Designing a minibinder for a Methylobacterium XRE-family regulator

A leucine just after a pair of prolines offers an oily foothold in a loop of the target, an XRE-family transcriptional regulator from Methylobacterium (the sequence may be one domain of it). The helices around it mix hydrophobic and charged side chains. Every structure and binding effect described here is computed, not measured.

Target: MAPAKFRLDPAAPPRLTPEEEARLDAMTDAAITAAAEADPDNPPLTDEEIERGLFARDVRRTRKSLSLTQEGFAAALGIPLGTLRNWEQGRVRPDPALRALIRLVKDDPERAVRVLAVAS

Starting binder, 69 residues: RRSELARQIDALMARVDDELPDGELDEAEMRAAVRAELPLPSAEEYEAFRIAFRHNFQQYRAALRRRRR

In silico complex, binder last:
């Protein structure tokens, strides 16, 4: 990974003490969940937020597996570019048909693009 | 706006995923990459980040496991 934002800045945000780091590292998943649920300022993500995020990730990874731009993938799927961008930004909770479509594309992306390109 | 830090973490995780080669980062590597992009000027904010990030990661990992079977 090329460091695009590395800076040697003395005012950089402080790190936790070694003891604090060790305590957090040693917390079980259950303890982390309890701490997050008890924090009124940073509540857990909702199921809907998770579903949107997972869908966005699926769409994005599928597109990148084909080495396509957003414009190219939107064209391959026959959808507006703005629609695809909304999906990748996590703004859409997919219905079952949309989830099934992306699952099929993920399964064999090259075949899916061939099929969809003929229909367009 | 109750999940502002969590939403910032999600947005940065998505961006980090876009900029890295194929393959999954482990939790610590992804945390470090997200941390590099997130301005957290106090130890208190960094501690909140450590907990919120790990919880978001747990939520996504659990949801991914449920989807496989």
């Amino acid at each position: 990974m090329a460091p695009a934002k590395f800076r040697l800045d003395p005012a950089a945000p402080p790190r936790l003490t070694p003891e604090e780091e060790a305590r957090l590292d040693a917390m079980t998943d259950a303890a982390i969940t309890a701490a997050a649920e008890a924090d009124p300022d940073n509540p857990p993500l909702t199921d809907e937020e998770i579903e949107r995020g997972l869908f966005a990730r699926d769409v994005r990874r599928t597109r990148k597996s084909l080495s396509l731009t957003q414009e190219g993938f939107a064209a391959a799927l026959g959808i507006p570019l703005g629609t695809l961008r909304n999906w990748e930004q996590g703004r859409v909770r997919p219905d079952p048909a949309l989830r099934a479509l992306i699952r099929l594309v993920k399964d064999d992306p090259e075949r899916a693009v061939r099929v969809l390109a003929v229909a367009s | 706006r109750r999940s502002e830090l969590a939403r910032q973490i999600d947005a940065l995780m998505a961006r980090v995923d876009d900029e890295l080669p194929d393959g999954e980062l482990d939790e610590a590597e992804m945390r470090a990459a997200v941390r590099a992009e997130l301005p957290l000027p106090s130890a208190e904010e960094y501690e909140a980040f450590r907990i919120a990030f790990r919880h978001n990661f747990q939520q996504y990992r659990a949801a991914l496991r449920r989807r496989r079977r």

The binder works mainly through its third helix. Its R50 and R54 pair with the target's E21, D25 and D29, while its N56, Q59 and Y60 gather around that leucine, target L45. Swaps always name binder residues, and each candidate is compared with the current lead, the best design so far.

1. How does L40E/Y46F alter the interaction with the target? It is predicted to weaken it. Binder L40 rests against target P13, a contact the charged glutamate gives up. F46 still meets target L16, as the tyrosine does. Binder R50 loses its salt bridge to target E21, although new bridges form from binder R31 to target E21 and from binder R2 to target E49. Either swap could be responsible.

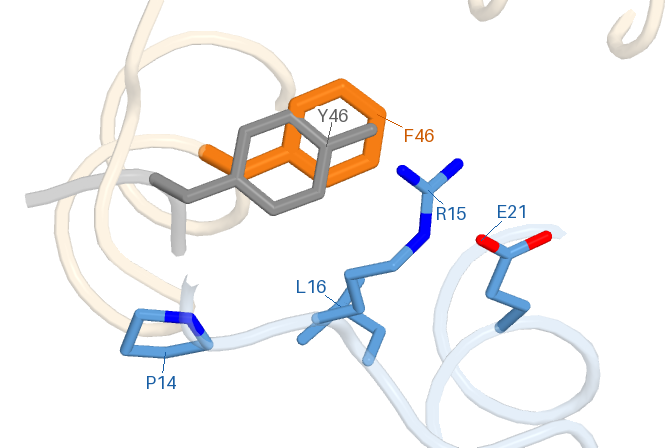
Y46F beside target P14, R15, L16 and E21, with the old side chain gray, the new one orange and target residues blue. The close-ups each come from a single predicted structure, whose polar contacts are dashed; the description keeps to bonds found in a majority of the models.

2. Is L40F/A43T better, worse or the same for binding? About the same, by prediction. The phenylalanine trades the leucine's contact with target P13 for a glancing one with P14, while T43 settles against target L16, which the alanine only grazes. Small losses and gains may cancel, and the starting design remains the current lead.

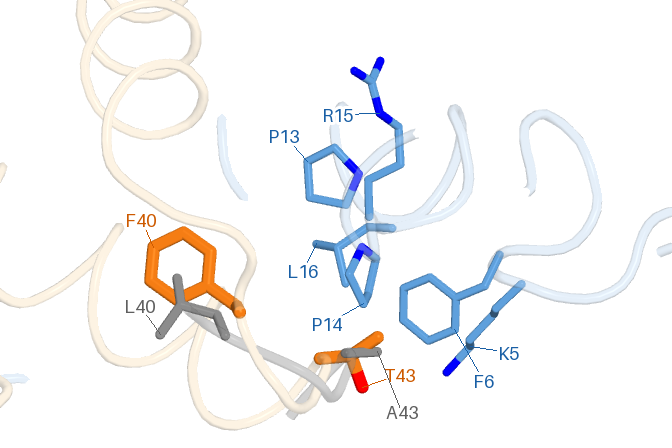
L40F/A43T near target P13, P14, R15 and L16.

3. Is binding preserved, improved or reduced after E37R/Q59D? Predicted binding is greatly reduced. Binder E37 has no lasting contact with the target, but Q59 lies against target P44, L45 and I50 and hydrogen-bonds to the L45 backbone. The candidate cannot be placed reliably, so its contacts are unknown. A short, charged aspartate plausibly suits this oily spot poorly, though E37R may contribute.

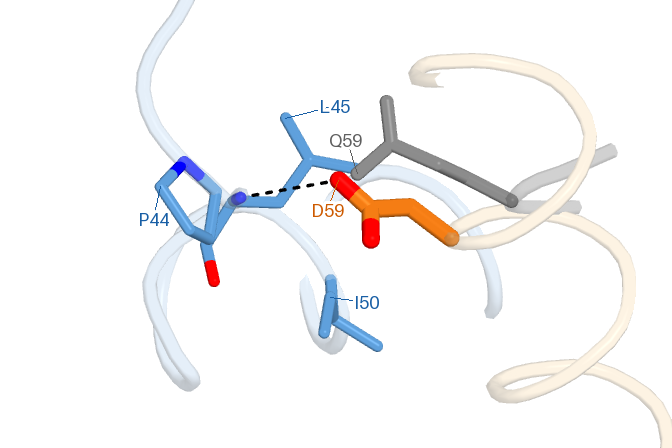
Q59D with target P44, L45 and I50.

4. What is the call on E24D/Q59F: keep, cut or indifferent? Cut; computed binding is far worse. Again there is no trustworthy model of the complex. Binder E24 sits in a loop with no regular partner on the target, so suspicion falls on F59, whose bulky ring cannot supply glutamine's hydrogen bond to the target L45 backbone. The pairing leaves this unproven.

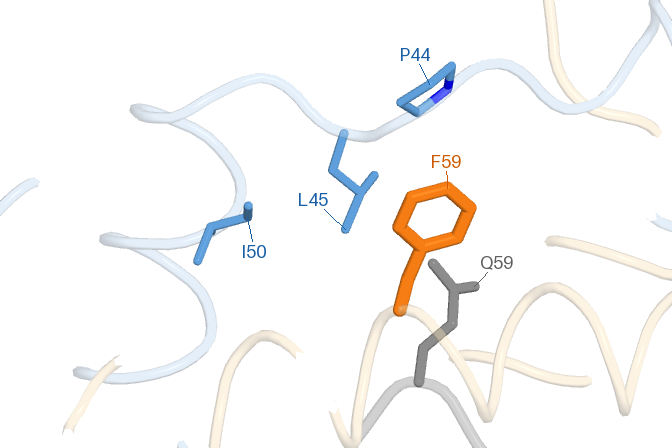
Q59F with target P44, L45 and I50.

5. What does R35V/Y46I do to the interaction? It diminishes it in the model. V35 loses the arginine's faint contact with target P14, while I46 reaches target P14 and R15 as well as L16. The binder moves, however, and its Y60 comes away from target L45 and I50. The repositioning may cost more than the new contacts return.

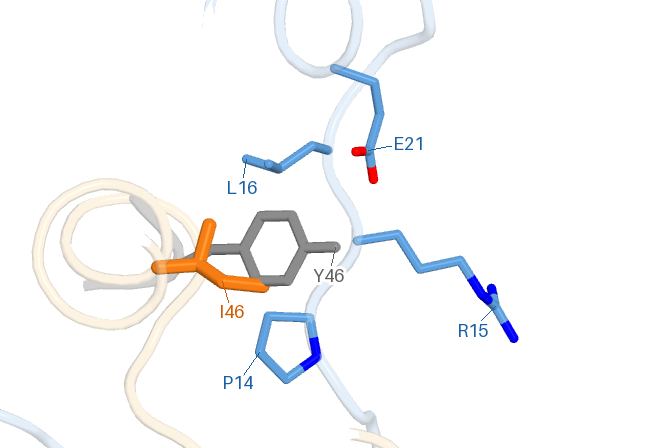
Y46I beside target P14, R15, L16 and E21.

6. Does A52T/Y60W bind better than the current lead, worse or the same? Better, as predicted, and it becomes the current lead. T52 brushes target N42, where the alanine has no steady partner. W60 keeps the tyrosine's contacts with target G53 and L54 and exchanges L45 and I50 for R57. A broad indole can cover the space over a glycine and lie along an arginine, which may help. Binder S3 also gains a backbone hydrogen bond with target D41, as do binder D17 and L20 with target R61. Neither swap is tested alone.

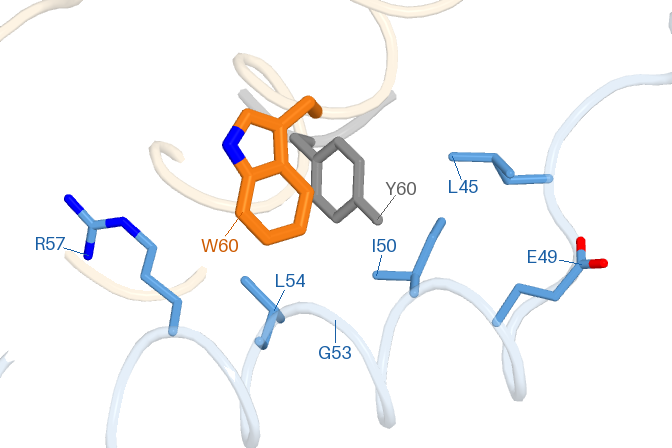
Y60W among target L45, I50, G53, L54 and R57.

7. Does N56H/Q58M preserve, improve or reduce binding? It improves predicted binding, and both swaps are carried forward. In the current lead, binder N56 only skims target N42; histidine hydrogen-bonds to the target P43 backbone and leans on L45. M58 gives up glutamine's hydrogen bond to target D29 but lies along D29 and I32. Binder T52 also sits more firmly against target N42. A closer fit to the loop is a plausible reason, though the swaps are not separated.

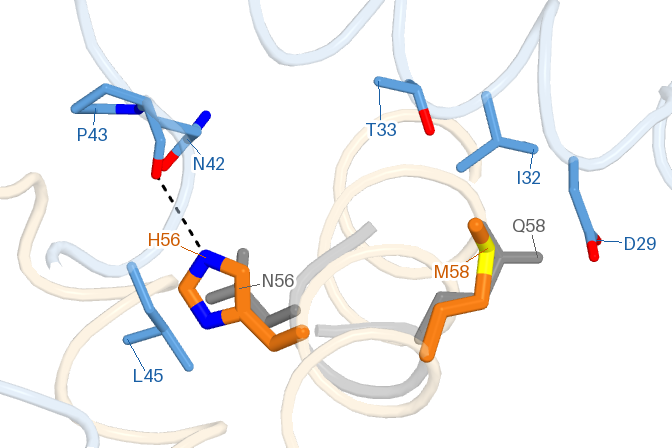
N56H/Q58M with target D29, I32, N42, P43 and L45.

8. Keep, cut or indifferent for E47R? Indifferent; modelled binding is about level, so E47 stays. The glutamate bridges to target R23 and touches L24, whereas the arginine bridges to target E20 and touches L16. With both charges nearby on the target, a long side chain of either sign seems able to find a partner.

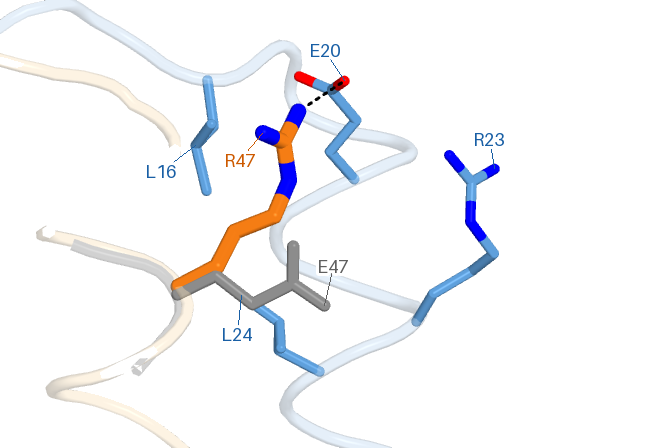
E47R among target L16, E20, R23 and L24.

9. How does P41L/M58R change the interaction? It is expected to leave it much as it is. Binder position 41 only grazes the target's prolines, before and after. R58 loses methionine's contact with target I32 but forms a salt bridge with D29, apparently an even exchange. Neither swap is retained.

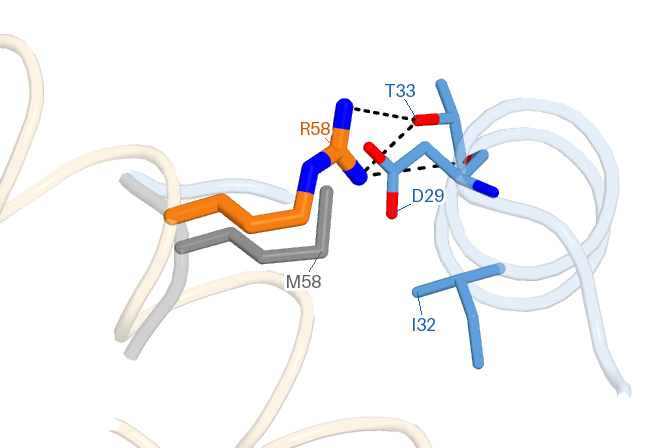
M58R beside target D29, I32 and T33.

10. Is H55V/Q59V better, worse or the same for binding? Worse, in the prediction. V55 keeps histidine's contacts with target I32, A36 and P44 but loses T33. V59 touches target L45 and I50, yet lacks glutamine's contact with P44 and its hydrogen bond to the L45 backbone. Losing that bond is a likely cost, consistent with the other swaps at binder position 59, although each comes with a second change.

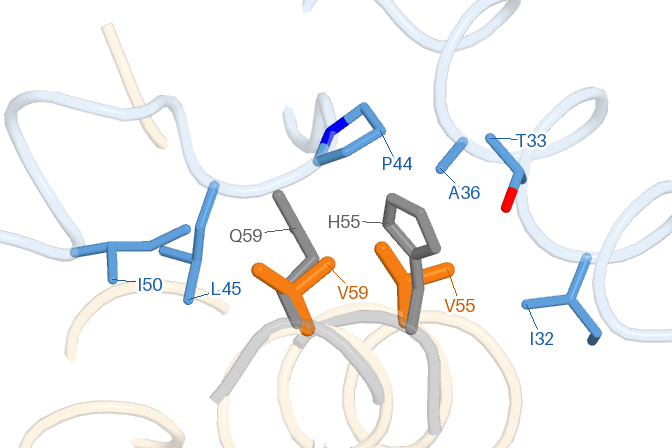
H55V/Q59V with target I32, T33, A36, P44, L45 and I50.

11. After P41K, is binding preserved, improved or reduced? Computed binding is preserved, and the current lead stands. Like the proline, the lysine makes only passing contact with target P14, and its charge gains no partner on the target.

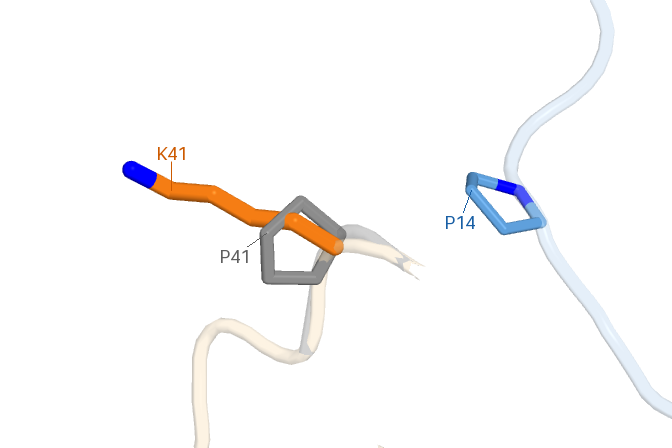
P41K near target P14.

12. Is P41T one to keep, cut or regard with indifference? Indifference; predicted binding is essentially flat, and P41 stays. The threonine brushes target P10 in place of P14, and binder L40 now meets P14. With leucine, lysine and threonine all tolerated, this loop position appears to contribute little.

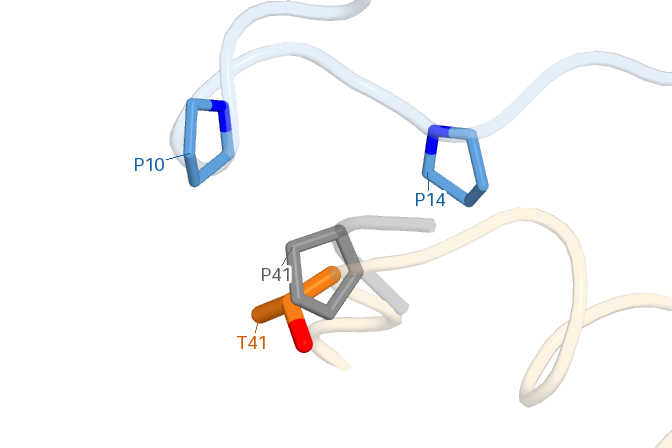
P41T near target P10 and P14.

13. What effect does E47D/T52N have on the interaction? The model has it weakened. The shorter D47 loses the salt bridge to target R23 and hardly reaches L24. N52 touches target N42 as the threonine does, but binder S3 loses its hydrogen bond to that residue. Since arginine is tolerated at binder position 47, reach may matter more there than charge, though T52N could share the blame.

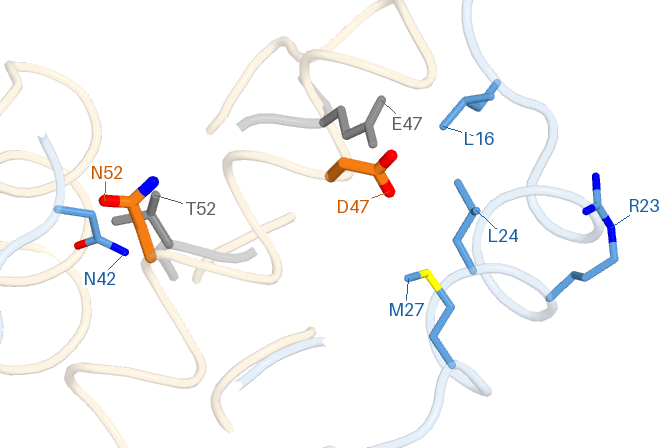
E47D/T52N with target R23, L24 and N42.

14. Does R50Y leave binding better, worse or the same? Far worse, by prediction. Binder R50 bridges to target E21 and D25 while lying against L24; the uncharged tyrosine holds none of these. The binder shifts, and its R2 and S3 lose hydrogen bonds to the target backbone at D41, P43 and P44. Binder R31 moves in on target L24 and D25, evidently without making up the loss. This lone swap points to R50 as an anchor.

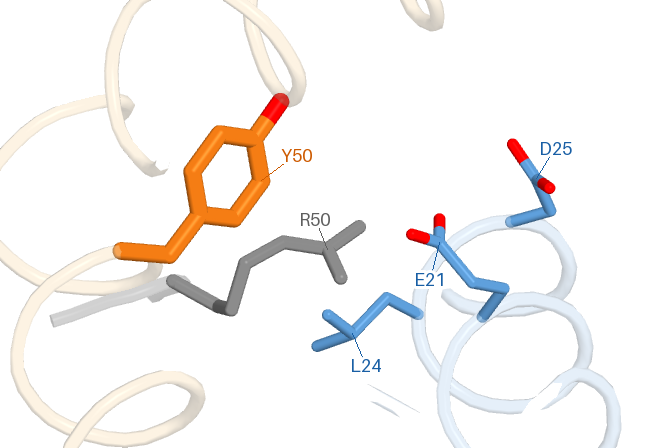
R50Y with target E21, L24 and D25.

15. Is binding preserved, improved or reduced with A63K? Reduced, in the computation. Binder A63 sits against target L54, while the lysine turns to I50. Binder H56 also loses its hydrogen bond to the target P43 backbone, and binder E47 its bridge to target R23. A long side chain may be hard to fit here without disturbing the rest of the helix.

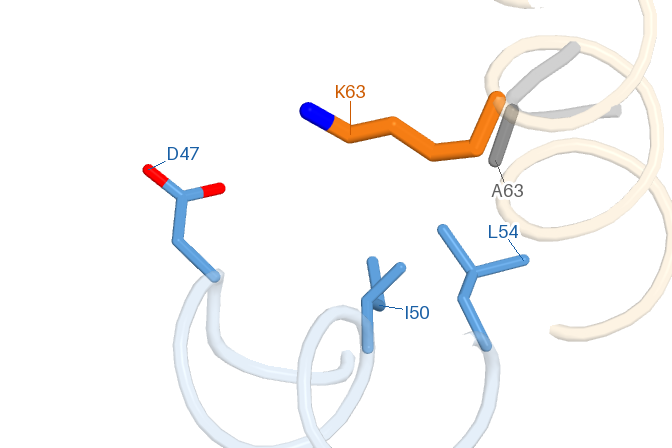
A63K near target D47, I50 and L54.

16. What is the call on H55N: keep, cut or indifferent? Keep; predicted binding improves, making this the current lead. The asparagine retains histidine's contacts with target A36 and P44 and drops I32 and T33. Binder D18 also loses a salt bridge to target K64. The contacts do not explain the gain, and small size is no guarantee, since the candidate with valine here and at position 59 fares worse.

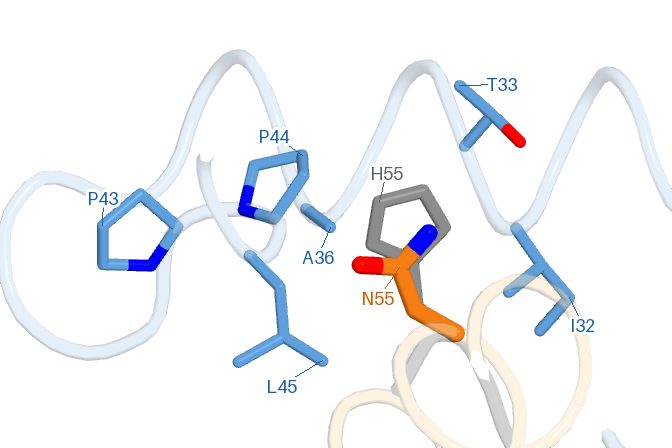
H55N among target I32, T33, A36 and P44.

17. How does R2Y/A63M alter the interaction? It is predicted to diminish it greatly. Binder R2 hydrogen-bonds to the target backbone at P43 and P44, touches L45 and bridges to E49; tyrosine keeps none of this. M63 adds target I50 and G53 to alanine's contact with L54, but the binder is displaced and its S3 leaves target D41 and N42. Both the missing arginine and crowding at binder position 63 may contribute.

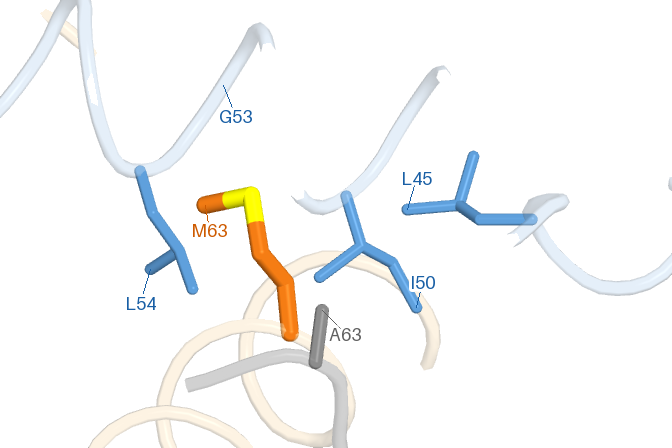
A63M with target L45, I50, G53 and L54, the old binder laid onto the new pose.

The best design is candidate 16, carrying A52T/N56H/Q58M/Y60W from earlier leads plus H55N. It is predicted to bind far better than the start, with a confidently modelled interface.

Final binder: RRSELARQIDALMARVDDELPDGELDEAEMRAAVRAELPLPSAEEYEAFRITFRNHFMQWRAALRRRRR

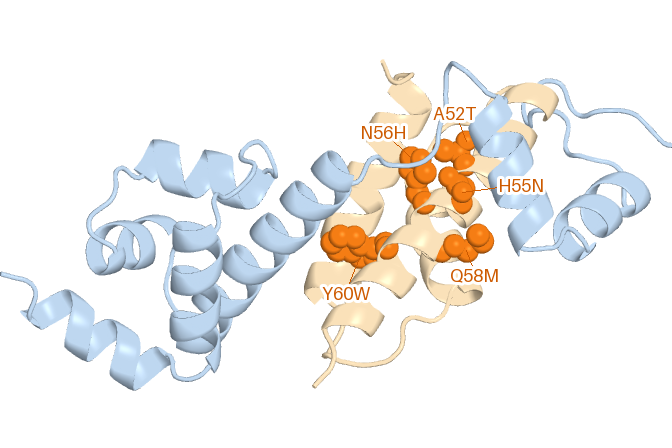
The final complex, target pale blue and binder pale orange, with side chains that differ from the start as orange spheres.

What does this target want from a binder? Along its acidic stretch, the predictions favor arginine at binder position 50, pairing with target E21 and D25; binder R54 complements it at target D29 but is never varied. Binder position 47 appears to need a long side chain of either charge, and position 58 accepts methionine or arginine.

At the target loop from D41 to L45, the predictions favor side chains that hydrogen-bond to the backbone while covering L45: binder R2, H56 and Q59, with T52 and N55 alongside. Over target G53, L54 and R57, they favor the broad ring of binder W60, with a small alanine at position 63. Binder D17, D18 and D22 supply untested acidic partners for target R57, R60 and R61, while binder position 41 is permissive.

The predictions argue against tyrosine at binder position 50 and lysine at 63. On the less certain evidence of paired swaps, they also discourage replacing binder R2, Y46 or Q59, shortening E47, or putting methionine at 63.